Interviewer: A loop glycine stands out at this site, a residue with no side chain among long lysines and arginines. It belongs to our target, a transglutaminase-like domain-containing protein from Providencia.

The target sequence is: MRINKQRTQDICFSQLSPRNETRIESHIVNIKNLSSLPSLNSLYKADSDKKHITLLKKADDCLLQTRSYFKGSPNKSANKIRLNRTVQQHQNCLEQLSKNRAIKDKKAFLLAAIQSKTGNCGELAAICYVLSCHAGLNPNFVRLIDVKNKRFDHVFCQIAINGQDYNIDPWANIVCKKEDYNDLLKTKIADWNSKGKYLAQDLNWSNIGSYLETKNSEILGENKITMVDIDNMVEVYNGKYNDLDKLAEASFLRRSNSSHPTVPFLKSLKMPRKNLCGIQ

The starting minibinder is: MADWTDLLDDLDDLANNPNTSLEELQRVFDEGVAEIDEPDSKTKFIYQGREFIQKAERRRRRARR

Modelled complex:
Amino acid sequence: MRINKQRTQDICFSQLSPRNETRIESHIVNIKNLSSLPSLNSLYKADSDKKHITLLKKADDCLLQTRSYFKGSPNKSANKIRLNRTVQQHQNCLEQLSKNRAIKDKKAFLLAAIQSKTGNCGELAAICYVLSCHAGLNPNFVRLIDVKNKRFDHVFCQIAINGQDYNIDPWANIVCKKEDYNDLLKTKIADWNSKGKYLAQDLNWSNIGSYLETKNSEILGENKITMVDIDNMVEVYNGKYNDLDKLAEASFLRRSNSSHPTVPFLKSLKMPRKNLCGIQ
Amino acid sequence: MADWTDLLDDLDDLANNPNTSLEELQRVFDEGVAEIDEPDSKTKFIYQGREFIQKAERRRRRARR
Repeated sequence: MRINKQRTQDICFSQLSPRNETRIESHIVNIKNLSSLPSLNSLYKADSDKKHITLLKKADDCLLQTRSYFKGSPNKSANKIRLNRTVQQHQNCLEQLSKNRAIKDKKAFLLAAIQSKTGNCGELAAICYVLSCHAGLNPNFVRLIDVKNKRFDHVFCQIAINGQDYNIDPWANIVCKKEDYNDLLKTKIADWNSKGKYLAQDLNWSNIGSYLETKNSEILGENKITMVDIDNMVEVYNGKYNDLDKLAEASFLRRSNSSHPTVPFLKSLKMPRKNLCGIQ
Repeated sequence: MADWTDLLDDLDDLANNPNTSLEELQRVFDEGVAEIDEPDSKTKFIYQGREFIQKAERRRRRARR
């Protein structure tokens, strides 16, 4: 099978700055009135809003923990054309990705992705799904495909809080309301393109390698994802992932990676825990 | 303004490129610190960004054999 049968190609973009409306914190209601005795309805509403915010913070923590497994490595994301990546780095990434994807055991596959710090949206979405299960978020696994042109095949997690669906895309670095996702993704593509990062469609390494050596704009144009490709995406799956649910029940990922997603992150900071509690 | 995690991604990408100078890495790090207003996010960016730069320094030393 080609690495890019569109079904295995993981292409994600996104994450806008805190000044935009796409971060979890843009969904948080400002609560400042501590001096009044609220009615019972107001107490229930304030408590419900707090639980909603807590769940969103947990979702963001799952995304950040997932991403943290892959930081500090030149091997992350084989499906991006990066002008700052050498041909050898790209080749190493593709080779490691193929090696990992030959592993049949799902647990060993995810651990290999983490240990090698190599993965596209499939690897990251699967890890984030397991972490979200551990966090009690009851996630769904979502797959989008460009069914007409087969140029885009993408996966991520989704949760529901009080009837509102939120997409959790660790590859693209997005946590947002479902209905905002496509526009945020397009905005992210534009931002990445301005920085010399382009999403690749079904590419073998030799085409990307030729571009990296020669800076050939024609090869880039033939192989990058466009805004029209994003508009052509169709949701073809949204549901539970039984194999990953079994792994989440065994809690293997939390043990293999030392601790709860929040705990390792907090331990890496040199600040009092009181100042960090609001992240959750 | 860019999210602190996007700024961290940008720094990580540059740190992994052997052709990026350590001076450029430091400059991009300093600019990121200056752009982040929220204190907890700034602290997280500083901690992780320093690790990226230190790892890049070690890689460059090993490549000088």

How do the two meet?

Designer: Every structure and outcome here is computed, with nothing measured in a lab. The binder lays its acidic first helix along the target's Arg67, Lys76, Arg82, Lys188, Lys195 and Lys197. The glycine is the target's Gly72, in a loop that meets the binder's first and third helices.

Interviewer: If the Asn16Phe variant were built, would it beat the starting design?

Designer: Probably not; they are predicted to be even. The binder's Asn16, at the end of the first helix, hydrogen bonds to the backbone of target Ser73 and, through its own backbone, to target Gln89. Phenylalanine gives up those bonds and lies against the target's Gly72, Ser73 and Pro74. The pose shifts, costing contacts at the binder's Asn17, Pro18 and Lys55, so gains and losses may cancel. The edit is not kept.

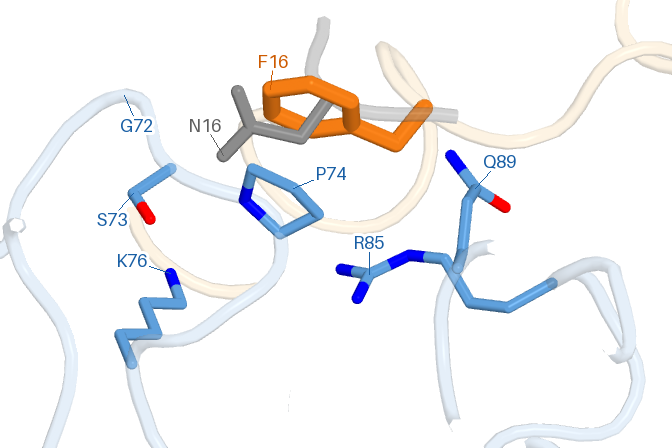
Asn16Phe is shown with the old side chain in gray, the new one in orange and target residues, including Gly72, Ser73, Pro74 and Gln89, in blue. Each close-up shows one of several predicted models, with close polar atoms joined by dashes; a bond that most other predictions lack is treated as absent in the text.

Interviewer: Can I order Asn17Asp without worrying about losing binding?

Designer: No, binding is predicted to drop. In the loop after the binder's first helix, Asn17 hydrogen bonds to the backbone of target Asn84. Aspartate still touches and hydrogen bonds to that residue in a shifted pose, but the bond to its backbone is gone. That may matter here, since aspartate lacks asparagine's amide donor.

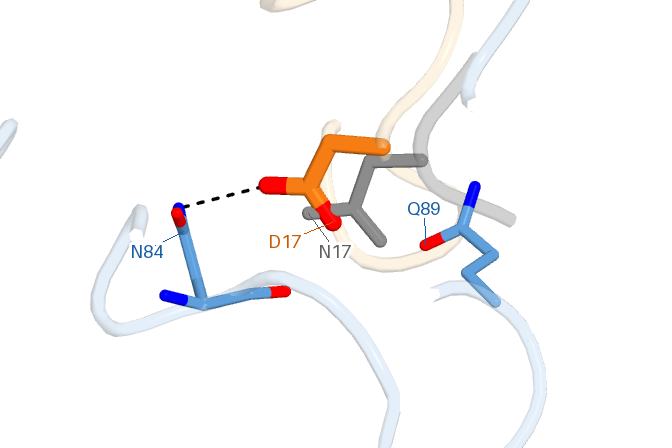
Asn17Asp is shown beside the target's Asn84 and Gln89.

Interviewer: Explain what Leu8Lys/Asp12Gly does to binding.

Designer: It severely impairs predicted binding. In the starting design, Leu8 rests against target Lys71, while Asp12 bonds to the backbone of target Gly72 and pairs with target Lys76. The variant cannot be placed reliably, so its contacts are unknown. Lysine brings positive charge toward a positive surface, and glycine removes an acid and may loosen the helix. Either could be responsible.

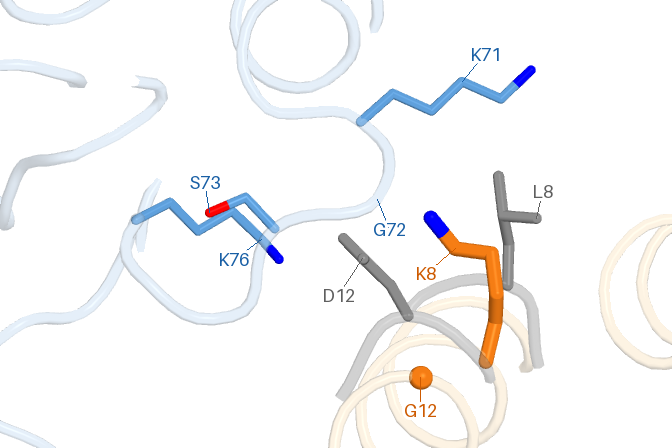
Leu8Lys/Asp12Gly is shown with the target's Lys71, Gly72, Ser73 and Lys76.

Interviewer: Hypothetically, would Asp13Pro make this binder worse or better?

Designer: Far worse, by the prediction. The binder's Asp13 forms salt bridges with the target's Lys76, Arg82 and Lys197. With proline, no trustworthy pose emerges. It removes the charge and lacks the backbone amide hydrogen a helix relies on, so it plausibly harms both the pairing and the first helix itself.

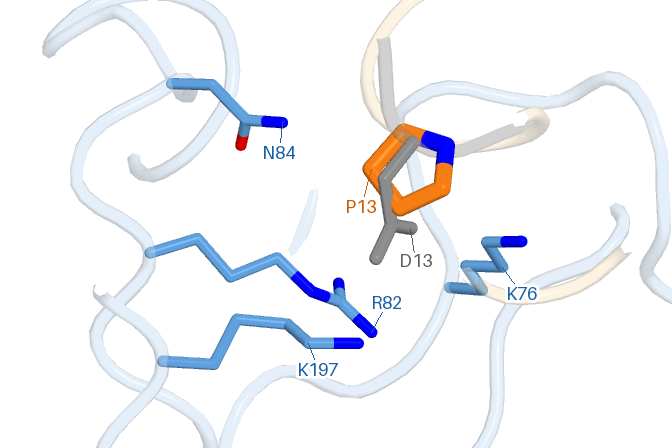
Asp13Pro is laid onto the earlier pose, near the target's Lys76, Arg82, Asn84 and Lys197.

Interviewer: How does Asn16Tyr/Tyr47Asn stack up against the current lead?

Designer: Behind it in predicted binding, so the starting design stays ahead. Tyrosine at binder position 16 still touches the target's Ser73 and Pro74 but loses asparagine's hydrogen bonds, and the binder's Pro18 and Lys55 lose contacts as the pose moves. Position 47, in the third helix, has no lasting target contact before or after, though asparagine could make that helix less stable. The two effects cannot be separated.

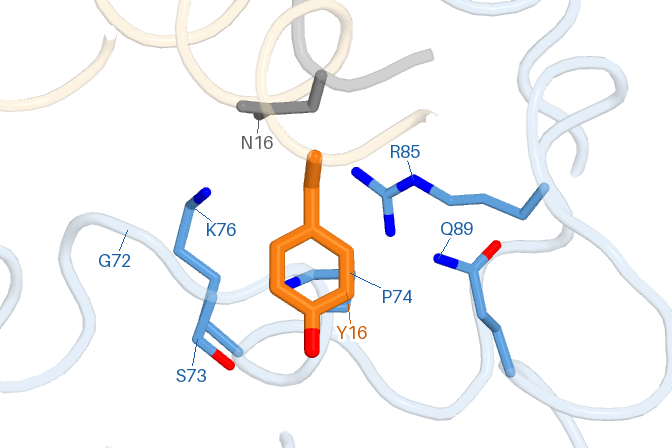
Asn16Tyr is shown with target residues including Gly72, Ser73, Pro74 and Gln89.

Interviewer: Any binding benefit from Thr5Asp/Asn17Asp?

Designer: Yes, a predicted benefit, and this becomes the current lead. Early in the first helix, Thr5 hydrogen bonds to target Asn173. Aspartate instead sits against the target's Leu64 and forms salt bridges with its Arg67 and Lys71. In the shifted pose, the binder's Asp3 takes over the bond to Asn173, its Asp17 touches target Asn84 without the backbone bond, and its Asn16 no longer nestles against target Ser73. Since Asn17Asp alone is unfavorable, the new charge pairs at Asp5 are the likely source of the gain.

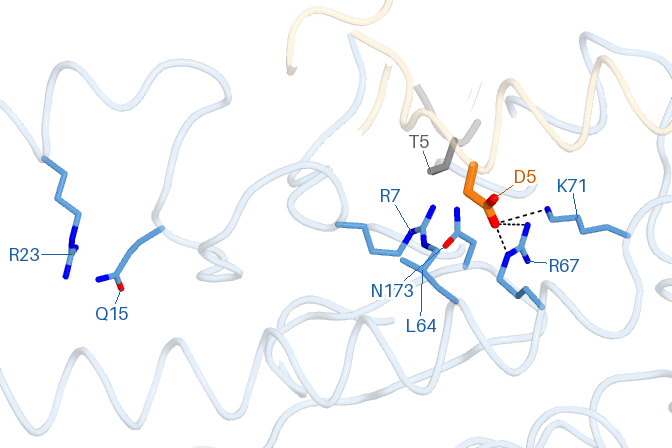
Thr5Asp is shown with target residues including Leu64, Arg67, Lys71 and Asn173.

Interviewer: Suppose Asn16Phe were built on this new lead. Would it come out ahead?

Designer: Most likely, yes; predicted binding improves, and the edit is carried forward. The binder's Asn16 and Lys55 bonds to the target's loop backbone are lost, but the ring covers Gly72 and Ser73 as well as Pro74 in that loop. This time position 16 keeps its backbone hydrogen bond to target Gln89. That may be why an edit that is neutral in the starting design helps here: its worth seems to depend on how the rest of the binder sits.

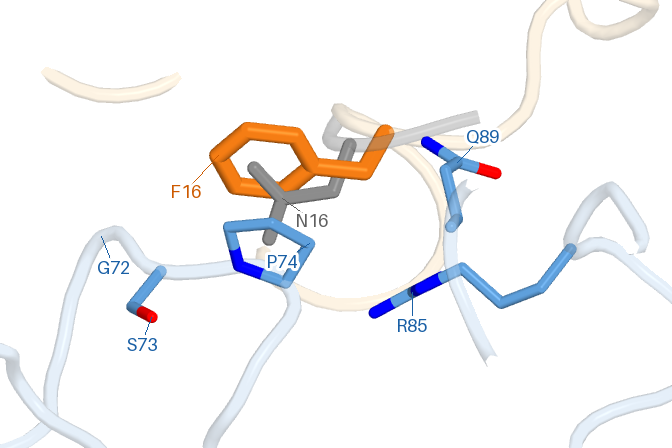
Asn16Phe is shown with the target's Gly72, Ser73, Pro74, Arg85 and Gln89.

Interviewer: Could I order Met1Gln/Asp37Asn without risking binding?

Designer: No, expect a large drop. Neither of these binder loop positions holds a steady target contact in the current lead. Afterward, Gln1 only grazes target Gly72 and Asn37 still has no steady partner, yet the binder adopts a different pose. The local contacts don't explain the loss.

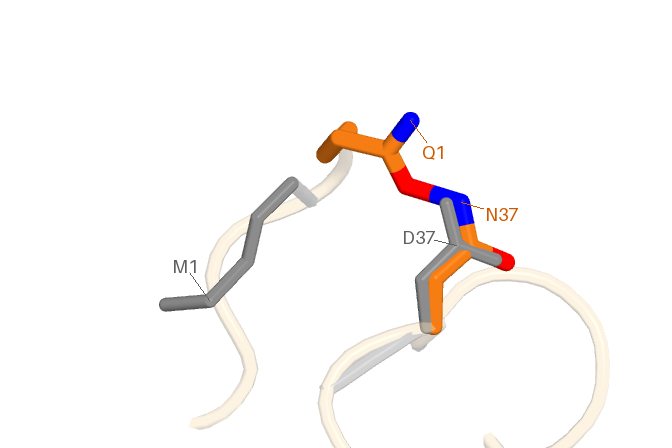
Met1Gln/Asp37Asn is shown with the old binder laid onto the new pose and no target residue close enough to draw.

Interviewer: Tell me what Ser41Glu does to binding.

Designer: It leaves predicted binding about unchanged. Ser41, in the binder's third helix, has no regular partner on the target, and glutamate merely brushes target Asn30. An extra acid seems to offer little without a basic residue to pair with, and serine stays.

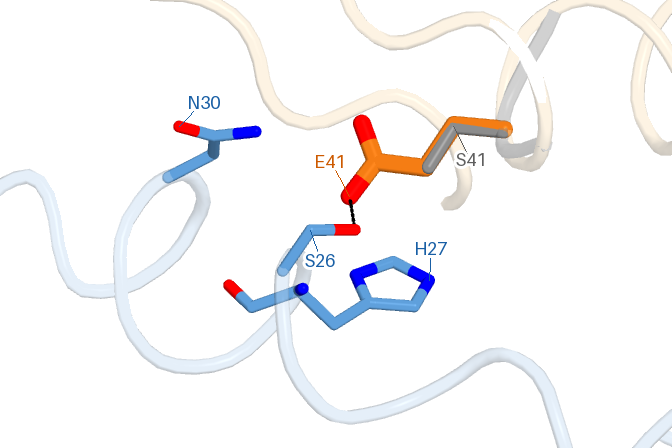
Ser41Glu is shown near the target's Ser26, His27 and Asn30, with the old binder laid onto the new pose.

Interviewer: Hypothetically, would Phe16Val loosen this binder's hold on the target or tighten it?

Designer: Loosen it, as modelled. The ring lies across the target's Gly72, Ser73 and Pro74, whereas valine only skims the target's Gly72, Ser73 and Arg85 and loses the backbone bond to Gln89. A new salt bridge from binder Asp3 to target Arg23 does not make up the difference. Being hydrophobic is apparently not enough; the ring's reach and broad face probably matter.

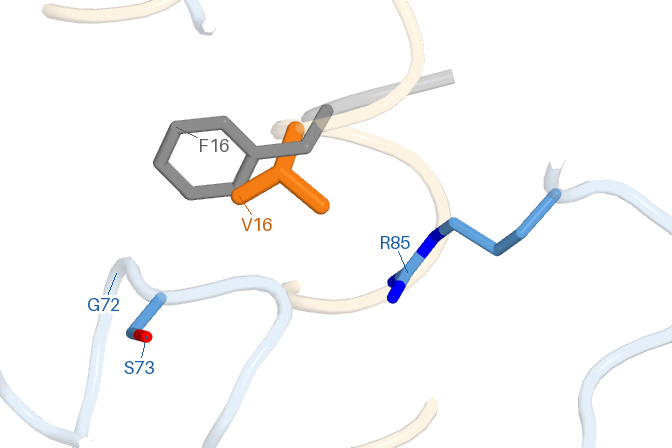
Phe16Val is shown by the target's Gly72, Ser73 and Arg85, with the old binder laid onto the new pose.

Interviewer: Where does Asp10Glu stand against the current lead?

Designer: Roughly level in predicted binding, so it is not adopted. The binder's Asp10, midway along the first helix, pairs with the target's Lys195 and Lys197. Glutamate keeps the Lys197 bridge and still leans on Lys195, but loses that salt bridge and comes near the like charge of target Asp191. The position seems to tolerate a longer acid without profiting from it.

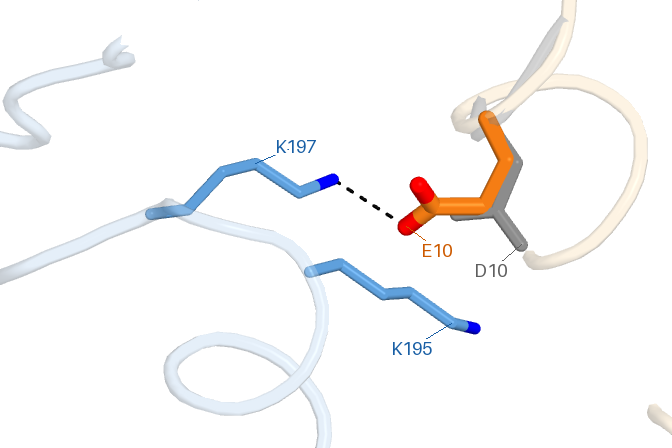
Asp10Glu is shown with the target's Lys195 and Lys197, the old binder laid onto the new pose.

Interviewer: Is there any binding benefit in Asp3Thr/Asp13Trp?

Designer: None; it is a large predicted liability. Threonine at binder position 3 loses the hydrogen bond to target Asn173 and scarcely reaches target Arg19. In the current lead, Asp13 bridges to the target's Arg82, Arg85 and Lys197, while tryptophan lies against the target's Lys80, Arg82 and Arg85 with no charge to offer. Losing those bridges is a plausible cause, consistent with Asp13Pro, but neither edit is isolated.

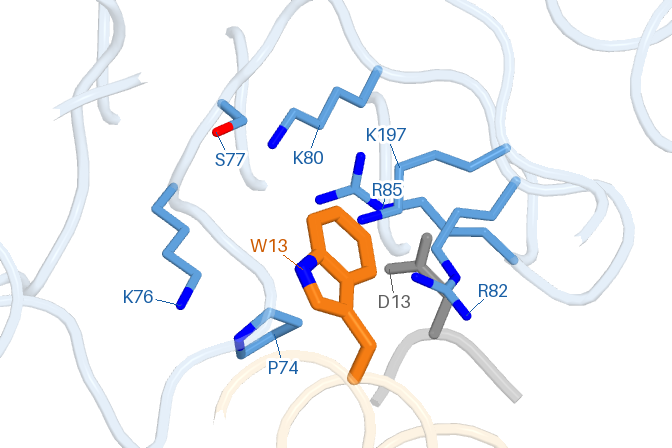
Asp13Trp is shown with target residues including Lys80, Arg82, Arg85 and Lys197.

Interviewer: Can I order Asp12Leu/Asp17Asn and count on keeping binding?

Designer: No, predicted binding falls steeply. Leucine at binder position 12 touches the target's Gly72 and Ser73 but cannot make aspartate's hydrogen bond to the Gly72 backbone. Position 17 stays against target Asn84 either way. The binder's Gln48 gains contact with target Lys71, but its Asp9 loses the bridge to that lysine, and its Asp13 and Phe16 lose close contact with the target's Arg82 and Gly72, respectively. Both variants that replace Asp12 fare badly, which suggests it helps seat the helix, though each carries another edit.

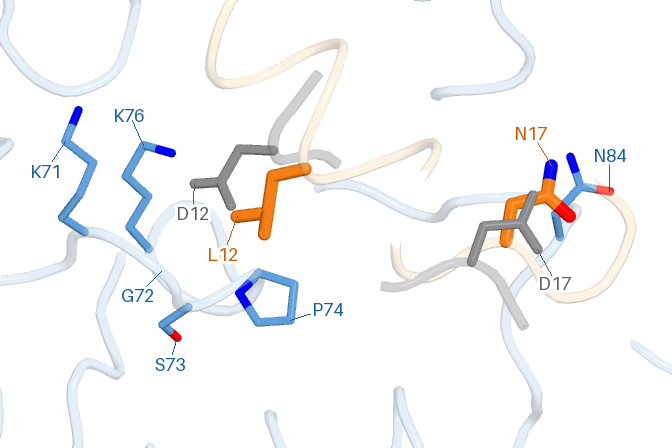
Asp12Leu/Asp17Asn is shown with target residues including Lys71, Gly72, Ser73 and Asn84.

Interviewer: Explain the effect of Tyr47Phe on binding.

Designer: Computed binding stays about the same. Neither ring makes steady contact with the target from the third helix, so the hydroxyl appears dispensable. The current lead keeps tyrosine.

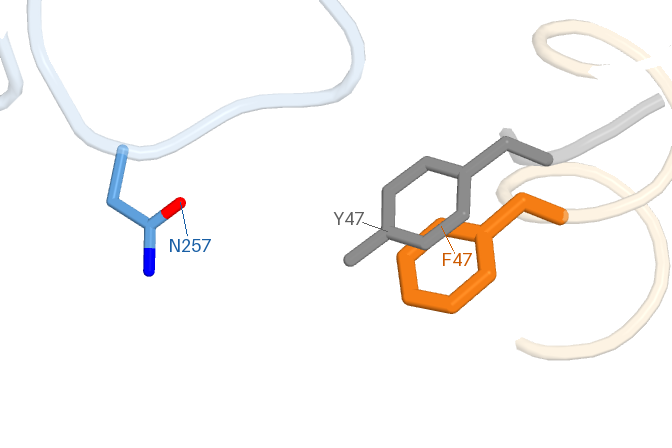
Tyr47Phe is shown with the target's Asn257.

Interviewer: And would Asp9Glu make the binder worse or better?

Designer: Much worse in predicted binding. The binder's Asp9, in the first helix, forms salt bridges with the target's Arg67, Lys71 and Lys76. Glutamate has the same charge and is only one methylene longer, but it pairs with the target's Lys80 and Arg82 instead, and the pose shifts. I infer that length matters here as well as charge, and that the new partners are a poor substitute.

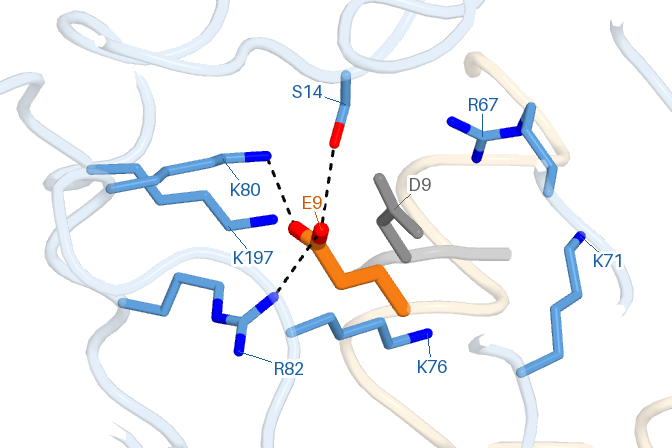
Asp9Glu is shown with target residues including Arg67, Lys71, Lys76, Lys80 and Arg82.

Interviewer: Which design comes out best overall?

Designer: The one carrying Thr5Asp/Asn16Phe/Asn17Asp. It is predicted to bind far better than the start, and its interface is modelled with confidence.

Its sequence is: MADWDDLLDDLDDLAFDPNTSLEELQRVFDEGVAEIDEPDSKTKFIYQGREFIQKAERRRRRARR

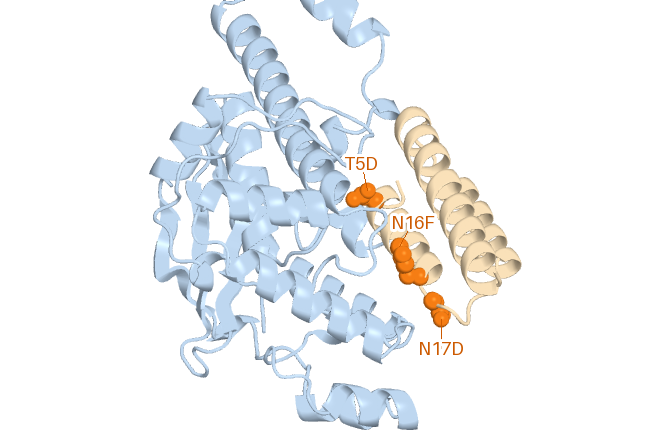
The final complex shows the target in pale blue and the binder in pale orange, with the Thr5Asp/Asn16Phe/Asn17Asp side chains as orange spheres.

Interviewer: So what does this target want from a binder?

Designer: The predictions favor a helix with short acids placed to meet particular basic residues. The binder's Asp5 and Asp9 share the target's Arg67 and Lys71, and its Asp13 meets the target's Arg82, Arg85 and Lys197. Binder Asp6 pairs with target Lys188, though no variant probes it, and position 10 accepts either acid beside target Lys195 and Lys197. At the target's Gly72 loop, they favor a backbone hydrogen bond from binder Asp12 and, once Asp5 and Asp17 are present, phenylalanine at 16. The binder's Leu8 and Phe52 add nonpolar contact with target Lys71.

They argue against lengthening Asp9, putting proline at 13 or shrinking Phe16 to valine, and every variant that gives up Asp12 or Asp13 falls far behind. Ser41Glu and Tyr47Phe gain nothing outside the main interface, and Met1Gln/Asp37Asn warns that residues without target contacts are not always free to change.